# A nanobody at the helix and strand surface of a UPF0235 protein

The site on the UPF0235 protein COA52_14510, from Alphaproteobacteria, posed a mixed chemical problem. It combined nonpolar side chains, which favor burial, with charged residues and a strand's backbone groups, which need water or polar partners. The structures and binding outcomes described here were all computed, and none was measured.

Target sequence: MAADDHSDLRLFIGDSRAFNLRVTPNASANKIKLDNGSGRVSTPNSPGDSSGKPDDEKILRIYVTCAPEDGKANKAVIKLLAKALGVPKSGLQVIRGHKSRTKTIAFL

Starting nanobody: QVQLVESGGGPVEAGGSLRLSCAASGRNSFFFYMAWFRQAPGKEREFLSVLSSIPASTSIADSVKGRFTMSRDPAKITVYLQMNGLKPEDTAVYYCAASTTYGASNLYRPEEYDDWGQGTQVTVSS

The predicted pose of the binder on its target:
């Protein structure tokens, strides 16, 4: 069962078909940062998200070296996430926040 | 905030072996990297080994290759450092460290790790 595989980022995110993240473009390197501890990974429509308080949630922070121009950051984000999750890029989609630093990613 | 708890240090005679353990506390914890460092008196912290979760892999510093082995309990986020053929120059405080940052390129640097254990003393007598 999934509870005994702590090396899988997908299991850390949980069962939701989508999750929220924050993007910092123009970074020095391509990185994903997690916040361990209490709280749930920020997702649309999760029970924890109903509180509306980002301080009580953990959100994946994505750093990309490219500029924030249309589409470049989103492509870089998908590329990095796909590598970290072990899935093809076509298995992920930005579904909200295409022009925002706060984005929602869906599993396809 | 995650707590790392080291154990298994102590005195040992030259040529002997020790197995260090590092357990991470906290629900829903995930680390991209877990590492062992050591610090001898008057020296800077020295990288020994790192285990990557994605992809699963282990690297070990050349200075201890063949003598030290890092491993992980597959059911837990507990890592081990098996130390064989210990020498007096291995005397140091041994630290466990962890990182929640994917994509770091300089994992031998202590600055890449935000979570550290308190350290466990290893003393190798001649």
């Amino acid at each position: 069962m999934a509870a005994d595989d702590h090396s899988d980022l997908r299991l850390f995110i949980g069962d939701s078909r989508a999750f929220n993240l924050r993007v910092t473009p123009n970074a020095s390197a391509n990185k994903i940062k997690l916040d361990n501890g209490s709280g749930r990974v920020s997702t649309p429509n999760s029970p924890g998200d109903s509180s509306g308080k980002p301080d009580d949630e953990k959100i994946l922070r994505i750093y990309v070296t490219c500029a924030p121009e249309d589409g470049k950051a989103n492509k870089a984000v998908i590329k990095l996430l796909a590598k970290a999750l072990g899935v093809p890029k076509s298995g992920l989609q930005v579904i909200r926040g295409h022009k925002s630093r706060t984005k929602t990613i869906a599993f396809l | 905030q995650v707590q790392l708890v080291e154990s298994g240090g102590g005195p040992v005679e030259a040529g002997g072996s020790l197995r260090l353990s590092c357990a991470a506390s906290g629900r829903n914890s995930f680390f991209f990297y877990m590492a062992w460092f050591r610090q001898a008196p008057g020296k800077e912290r020295e990288f020994l080994s790192v285990l990557s979760s994605i992809p699963a892999s282990t690297s070990i510093a050349d200075s201890v290759k063949g003598r030290f082995t890092m491993s992980r309990d597959p059911a837990k986020i507990t890592v081990y450092l098996q130390m064989n053929g210990l020498k007096p120059e291995d005397t140091a405080v041994y630290y466990c460290a962890a990182s929640t940052t994917y994509g770091a390129s300089n994992l031998y640097r202590p600055e890449e790790y935000d979570d550290w254990g308190q350290g466990t003393q290893v003393t190798v007598s001649s």

Residues are numbered sequentially along each chain, without an antibody numbering scheme. Each trial was made on the best design so far and compared with it.

## The strand and the hydrophobic patch

In the starting model, the binder's CDR3 formed backbone hydrogen bonds with target Ile32 and Leu34. Binder Phe32 and Tyr102 covered a hydrophobic patch formed by those residues and target Leu9, Leu80 and Ala84.

In trial 1, Thr101Pro was predicted to reduce binding sharply. This CDR3 threonine had rested against target Lys31, between the binder residues that paired with the strand, and the variant had no reliable pose. Proline restricts the backbone and lacks an amide hydrogen, so it may have distorted that pairing.

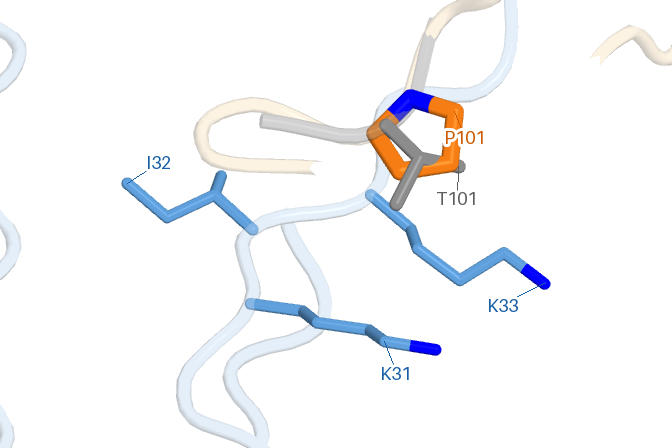
Thr101Pro is overlaid on the earlier pose near target Lys31, Ile32 and Lys33, with the old side chain gray, the new one orange and target residues blue. Each close-up shows one of several predicted models, with close polar atoms joined by dashes; some don't hold up in repeat predictions, and the text doesn't count them.

When it came to trial 2, Phe32Ile in CDR1 with Ile54Leu in CDR2, predicted binding got worse. Binder Phe32 had reached target Leu9, Ile32 and Leu34, whereas isoleucine reached only Leu34. Binder Leu54 kept target Leu9 but exchanged Ala84 for Ser7. The pose shifted, adding hydrogen bonds to target Asp8 and Lys33 while moving binder Phe30 from target Leu9 and Leu34 toward Leu11. Thinner coverage of the patch plausibly explained the loss, although neither swap was isolated.

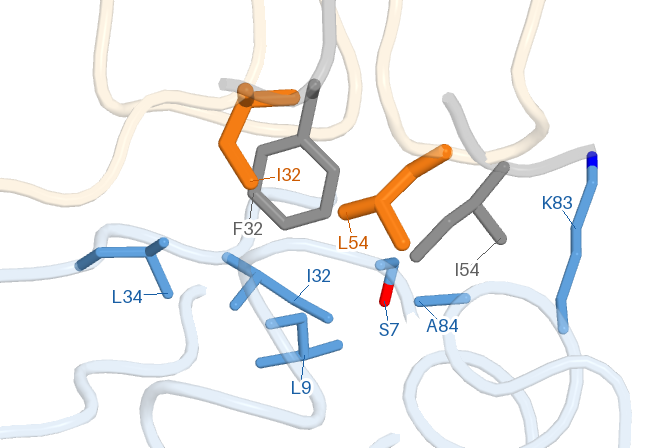
Phe32Ile and Ile54Leu are shown with target Ser7, Leu9, Ile32, Leu34 and Ala84.

Taken alone, the Phe32Met variant of trial 3 was expected to bind far less tightly than the best design so far. No dependable pose replaced the ring's packing on target Leu9, Ile32 and Leu34. Methionine is also nonpolar, which suggested that the ring's flat, rigid shape mattered too.

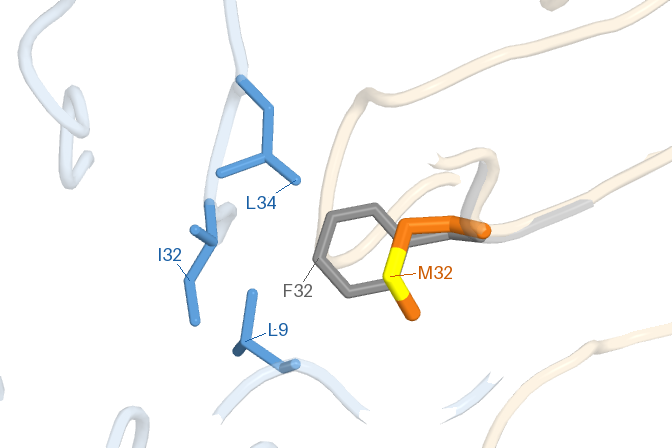
Phe32Met is overlaid on the earlier pose beside target Leu9, Ile32 and Leu34.

In trial 4, Ser99Asp greatly weakened predicted binding and left the pose uncertain. This CDR3 serine had made no consistent contact with the target, so contacts did not explain the result. A charge at the loop's base may have disturbed its conformation.

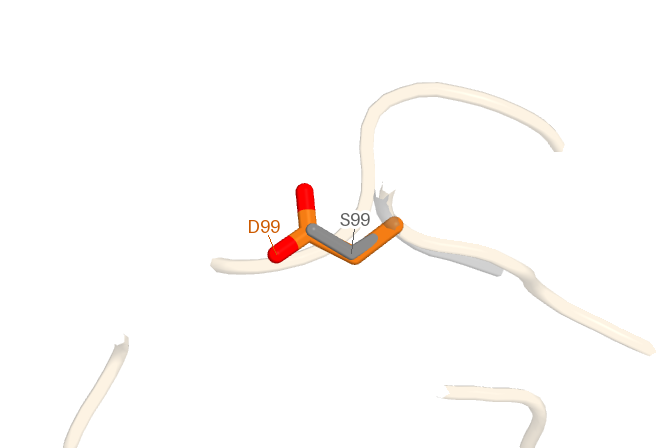
Ser99Asp is shown with no target residue close enough to be drawn.

With Ser29Arg and Phe32Lys in trial 5, modelled binding got much worse, and no pose could be trusted. Binder Ser29, in CDR1, had only grazed target Phe12 and Asn36. Replacing the ring on the hydrophobic patch with a charged lysine seemed the likelier cause, but the arginine could have contributed.

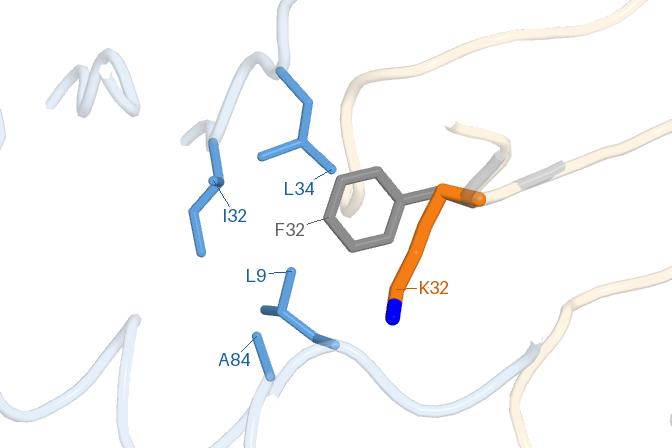
Phe32Lys is overlaid on the earlier pose near target Leu9, Ile32, Leu34 and Ala84.

The Phe32Tyr variant of trial 6 was predicted to bind far less tightly, again without a settled pose. It added only a hydroxyl to the ring that had lain against target Leu9, Ile32 and Leu34. Those side chains offer no hydrogen-bonding partner, and there may also have been too little room.

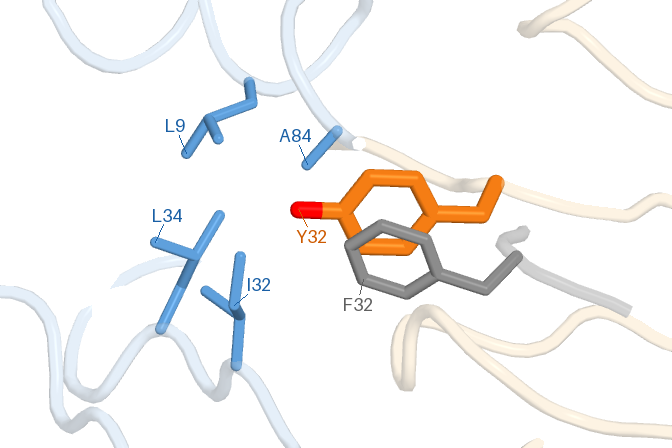
Phe32Tyr is shown with target Leu9, Ile32, Leu34 and Ala84.

In trial 7, Tyr102Ser was computed to reduce binding severely. This CDR3 tyrosine had made a backbone hydrogen bond with target Ile32 while packing against Ile32, Leu80 and Ala84. Serine could in principle keep the backbone bond, so the lack of a credible pose pointed to a need for the ring.

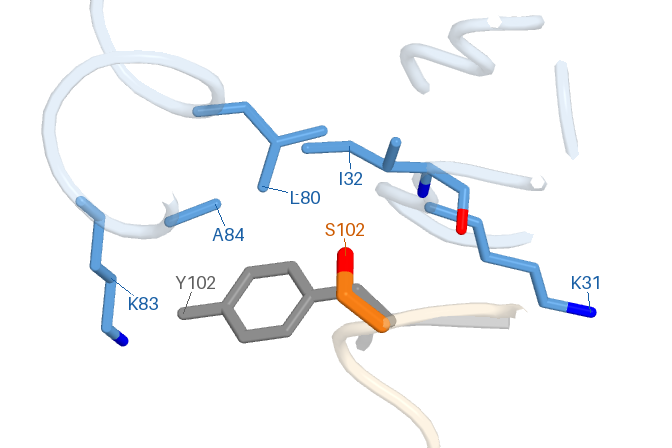
Tyr102Ser is overlaid on the earlier pose near target Ile32, Leu80 and Ala84.

## The patch and its bordering loops

When it came to Gly103Ser in trial 8, predicted binding got much worse, and the complex could not be placed reliably. This CDR3 glycine had merely brushed target Asn30, a contact too slight to explain the loss. Glycine permits backbone angles unfavorable to other residues, and the loop may have needed that freedom after binder Tyr102.

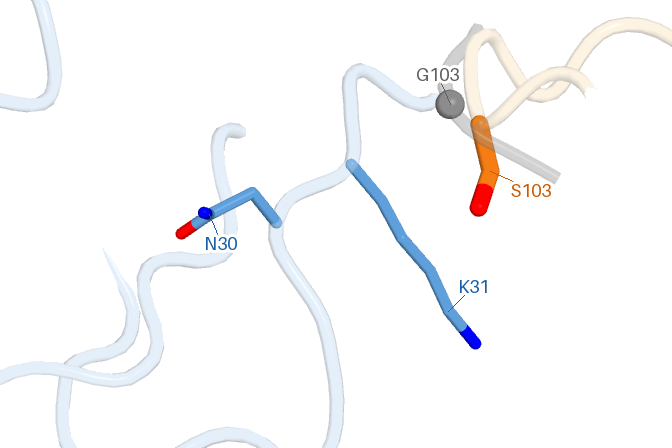
Gly103Ser is shown beside target Asn30 and Lys31.

The variant of trial 9, carrying Asn28Thr and Tyr102Arg, was expected to bind far less tightly and had no dependable pose. Binder Asn28, in CDR1, had hydrogen-bonded to target Lys58 through its backbone, as threonine also could. Arginine seemed a poor substitute for a ring on target Ile32, Leu80 and Ala84, though the effects were not separated.

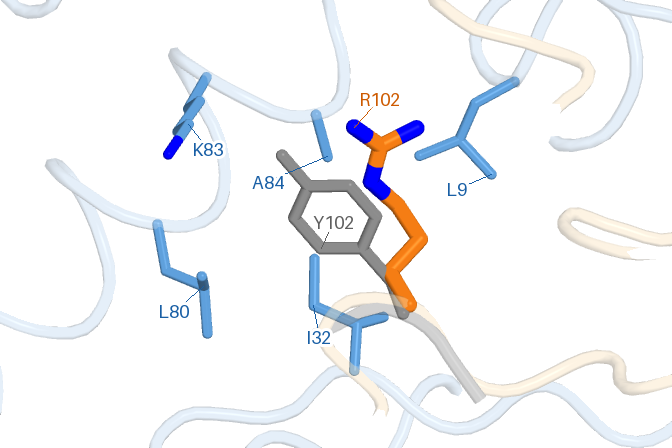
Tyr102Arg is overlaid on the earlier pose near target Ile32, Leu80, Lys83 and Ala84.

In trial 10, Phe32Asp sharply reduced predicted binding, leaving no trustworthy pose. A short carboxylate could hardly replace the ring's coverage of target Leu9, Ile32 and Leu34, and burying it there would probably carry a high desolvation cost.

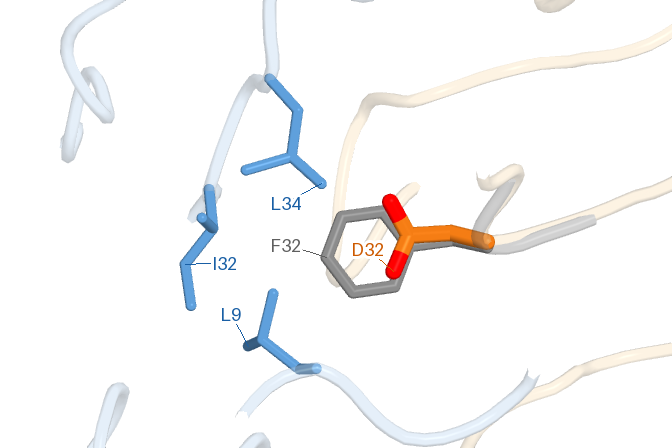
Phe32Asp is overlaid on the earlier pose beside target Leu9, Ile32 and Leu34.

With Ser29Arg and Tyr102Gly in trial 11, computed binding fell steeply and the pose was unresolved. Binder Ser29 had been peripheral, whereas glycine removed the entire side chain that covered target Ile32, Leu80 and Ala84. The serine variant at position 102 suggested that losing this ring could suffice, leaving the effect of Ser29Arg unknown.

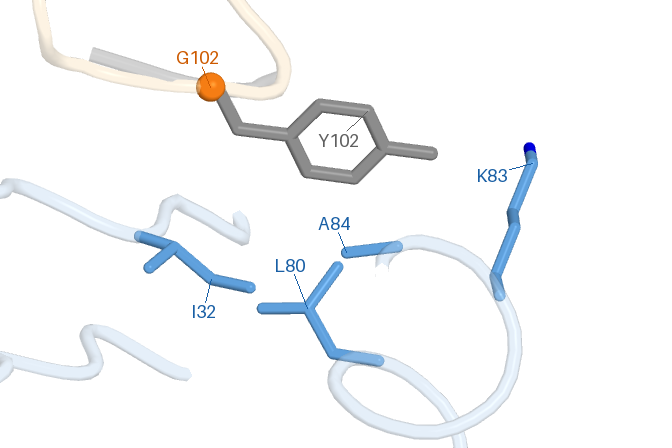
Tyr102Gly is overlaid on the earlier pose near target Ile32, Leu80 and Ala84.

The Thr100Leu and Gly103Asp variant of trial 12 was predicted to bind far less tightly, with no reliable placement. Binder Thr100, in CDR3, had packed against target Leu34 and hydrogen-bonded to its backbone through both main chain and hydroxyl. Leucine removed the hydroxyl and added bulk, but losing the glycine might alone have accounted for the outcome.

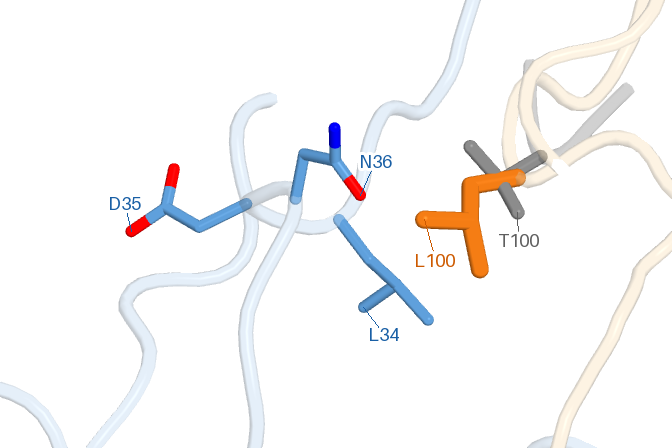
Thr100Leu is shown with target Leu34, Asp35 and Asn36.

In trial 13, Phe32Trp with Gly103Asn was modelled to reduce binding greatly, and no clear pose emerged. The larger indole may have crowded target Leu9, Ile32 and Leu34, while asparagine may have constrained the loop near target Asn30. Either swap could have been responsible.

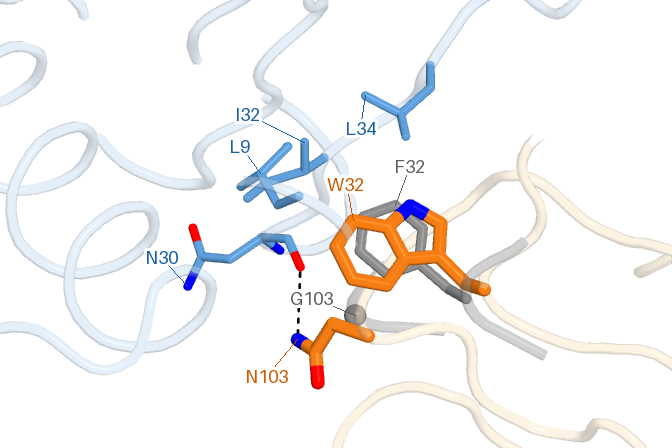
Phe32Trp and Gly103Asn are shown with target Leu9, Asn30, Ile32 and Leu34.

When it came to Ser29Thr and Gly103Met in trial 14, predicted binding got much worse, without a dependable pose. Both original residues had touched the target only lightly, so their contacts explained little. The earlier Gly103Ser result made the lost glycine the likelier cause.

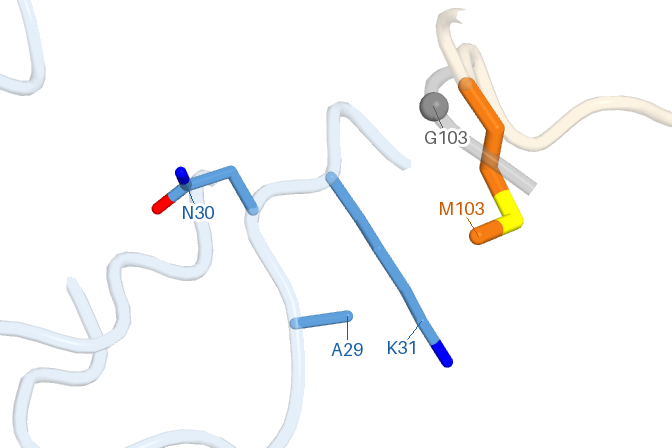
Gly103Met is shown beside target Ala29, Asn30 and Lys31.

## The helix around target Asp8 and the adjoining strand

The variant of trial 15, with Phe30Arg and Phe31Tyr in CDR1, was expected to bind more tightly and became the best design so far. Binder Phe30 had packed against target Asp8, Leu9, Phe12 and Leu34. Arginine lay against Leu11 and Phe12 instead, keeping the backbone hydrogen bond to target Asn36. Binder Tyr31, like the phenylalanine before it, made only glancing contact.

Elsewhere, target Lys33 gained a hydrogen bond from binder Thr100 and a salt bridge with binder Asp114, while binder Val2 left target Asn36. Arginine can pack along its chain while keeping its charge solvated, which may have suited this acidic region, but neither swap could be credited alone.

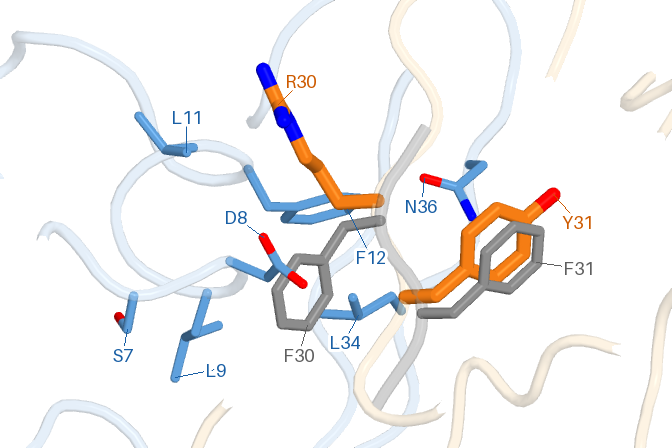
Phe30Arg and Phe31Tyr are shown with target Asp8, Leu9, Leu11, Phe12, Leu34 and Asn36.

In trial 16, Ser29Gln with Thr100Ala left predicted binding about the same, and the pair was not carried forward. Glutamine packed against and hydrogen-bonded to target Asn36, which serine had only grazed. Alanine kept the backbone bond and packing with target Leu34 but lost the hydroxyl's bonds to Lys33 and Leu34. Salt bridges formed from binder Arg27 to target Asp56 and from binder Arg30 to target Asp8, while that of binder Asp114 disappeared. Gains and losses may have cancelled.

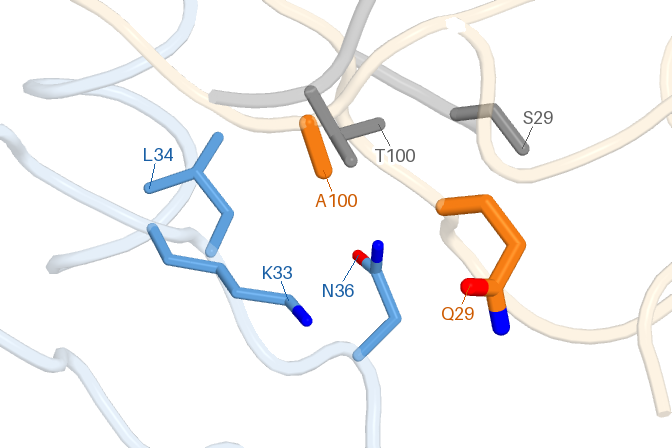
Ser29Gln and Thr100Ala are shown with target Lys33, Leu34 and Asn36.

With Ser29Asn and Ser53Asp in trial 17, modelled binding got worse. Binder Asn29 packed against target Asn36. In CDR2, binder Ser53 had hydrogen-bonded to target Asp8, and aspartate instead touched target Ser7 and bonded to the Asp8 backbone, bringing like charges together. Binder Arg30 gained packing and binder Tyr31 a backbone hydrogen bond, both with target Asp8. Repulsion plausibly outweighed these gains, although Ser53Asp was not tested alone.

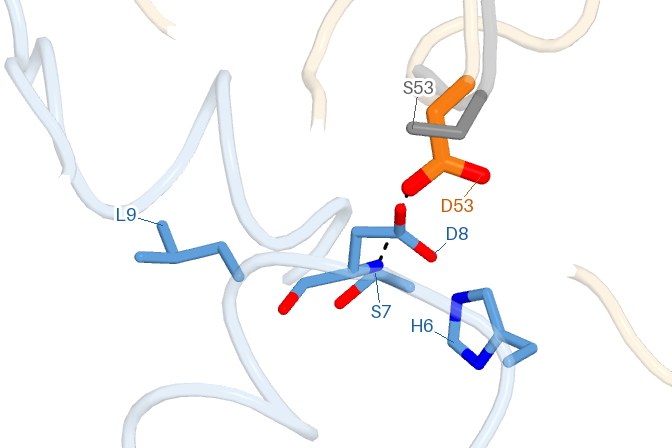
Ser53Asp is shown with target His6, Ser7, Asp8 and Leu9.

Taken alone, the Ser53Thr variant of trial 18 was predicted to bind far more tightly, and it became the best design so far. Threonine packed against target Asp8 in place of serine's hydrogen bond. Binder Arg30 and Tyr31 gained the same Asp8 contacts as in trial 17, so those alone did not explain the improvement. The added methyl group may have given a closer fit without bringing a repelling charge.

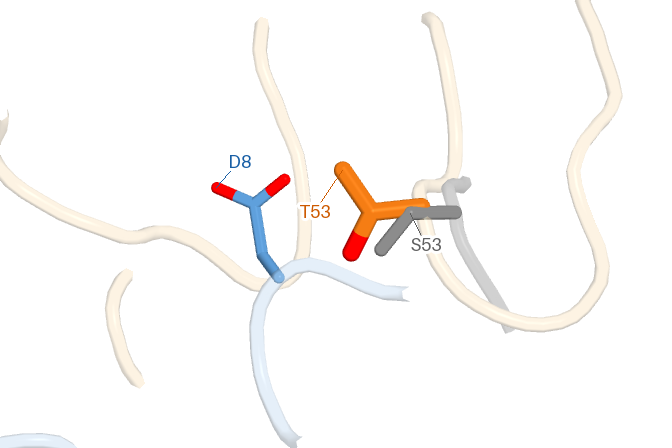
Ser53Thr is shown beside target Asp8.

In trial 19, Phe32Val with Thr100Trp was computed to reduce binding drastically, leaving no reliable pose. Valine was probably too short to span target Leu9, Ile32 and Leu34. Tryptophan may have crowded the place where threonine had hydrogen-bonded to target Lys33 and paired with Leu34. Their contributions could not be separated.

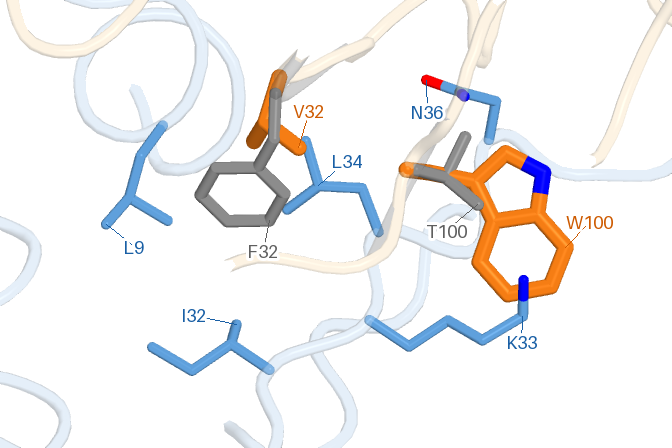
Phe32Val and Thr100Trp are overlaid on the earlier pose near target Leu9, Ile32, Lys33, Leu34 and Asn36.

## The interface as a whole

The best design overall came from trial 18 and carried Phe30Arg, Phe31Tyr and Ser53Thr. It was predicted to bind far better than the starting nanobody, with a confidently modelled interface.

Final nanobody: QVQLVESGGGPVEAGGSLRLSCAASGRNSRYFYMAWFRQAPGKEREFLSVLSTIPASTSIADSVKGRFTMSRDPAKITVYLQMNGLKPEDTAVYYCAASTTYGASNLYRPEEYDDWGQGTQVTVSS

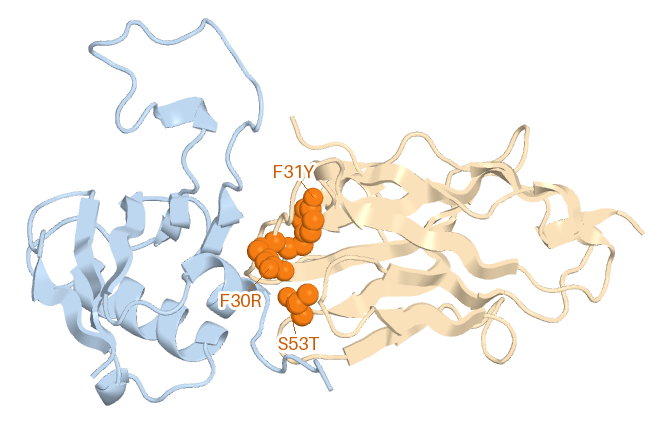
The final complex is shown with the target pale blue, the binder pale orange and side chains that differ from the start as orange spheres.

The predictions favored binder Phe32 over target Leu9, Ile32 and Leu34, and binder Tyr102 over target Ile32, Leu80 and Ala84. Every variant lacking either residue fared worse. They also favored an undisturbed CDR3 backbone pairing with the target strand, with a small residue at binder position 100, no proline at 101, no aspartate at 99 and glycine at 103.

Around target Asp8, they favored the small, neutral threonine at binder position 53, together with the Arg30 and Tyr31 pair. The final model also held salt bridges from binder Arg72 to target Asp8 and from binder Asp114 to target Lys33, neither probed by a swap. The changes to avoid, by these predictions, were reshaping or charging the residues on the hydrophobic patch, constraining CDR3 and, less certainly, placing another carboxylate beside target Asp8.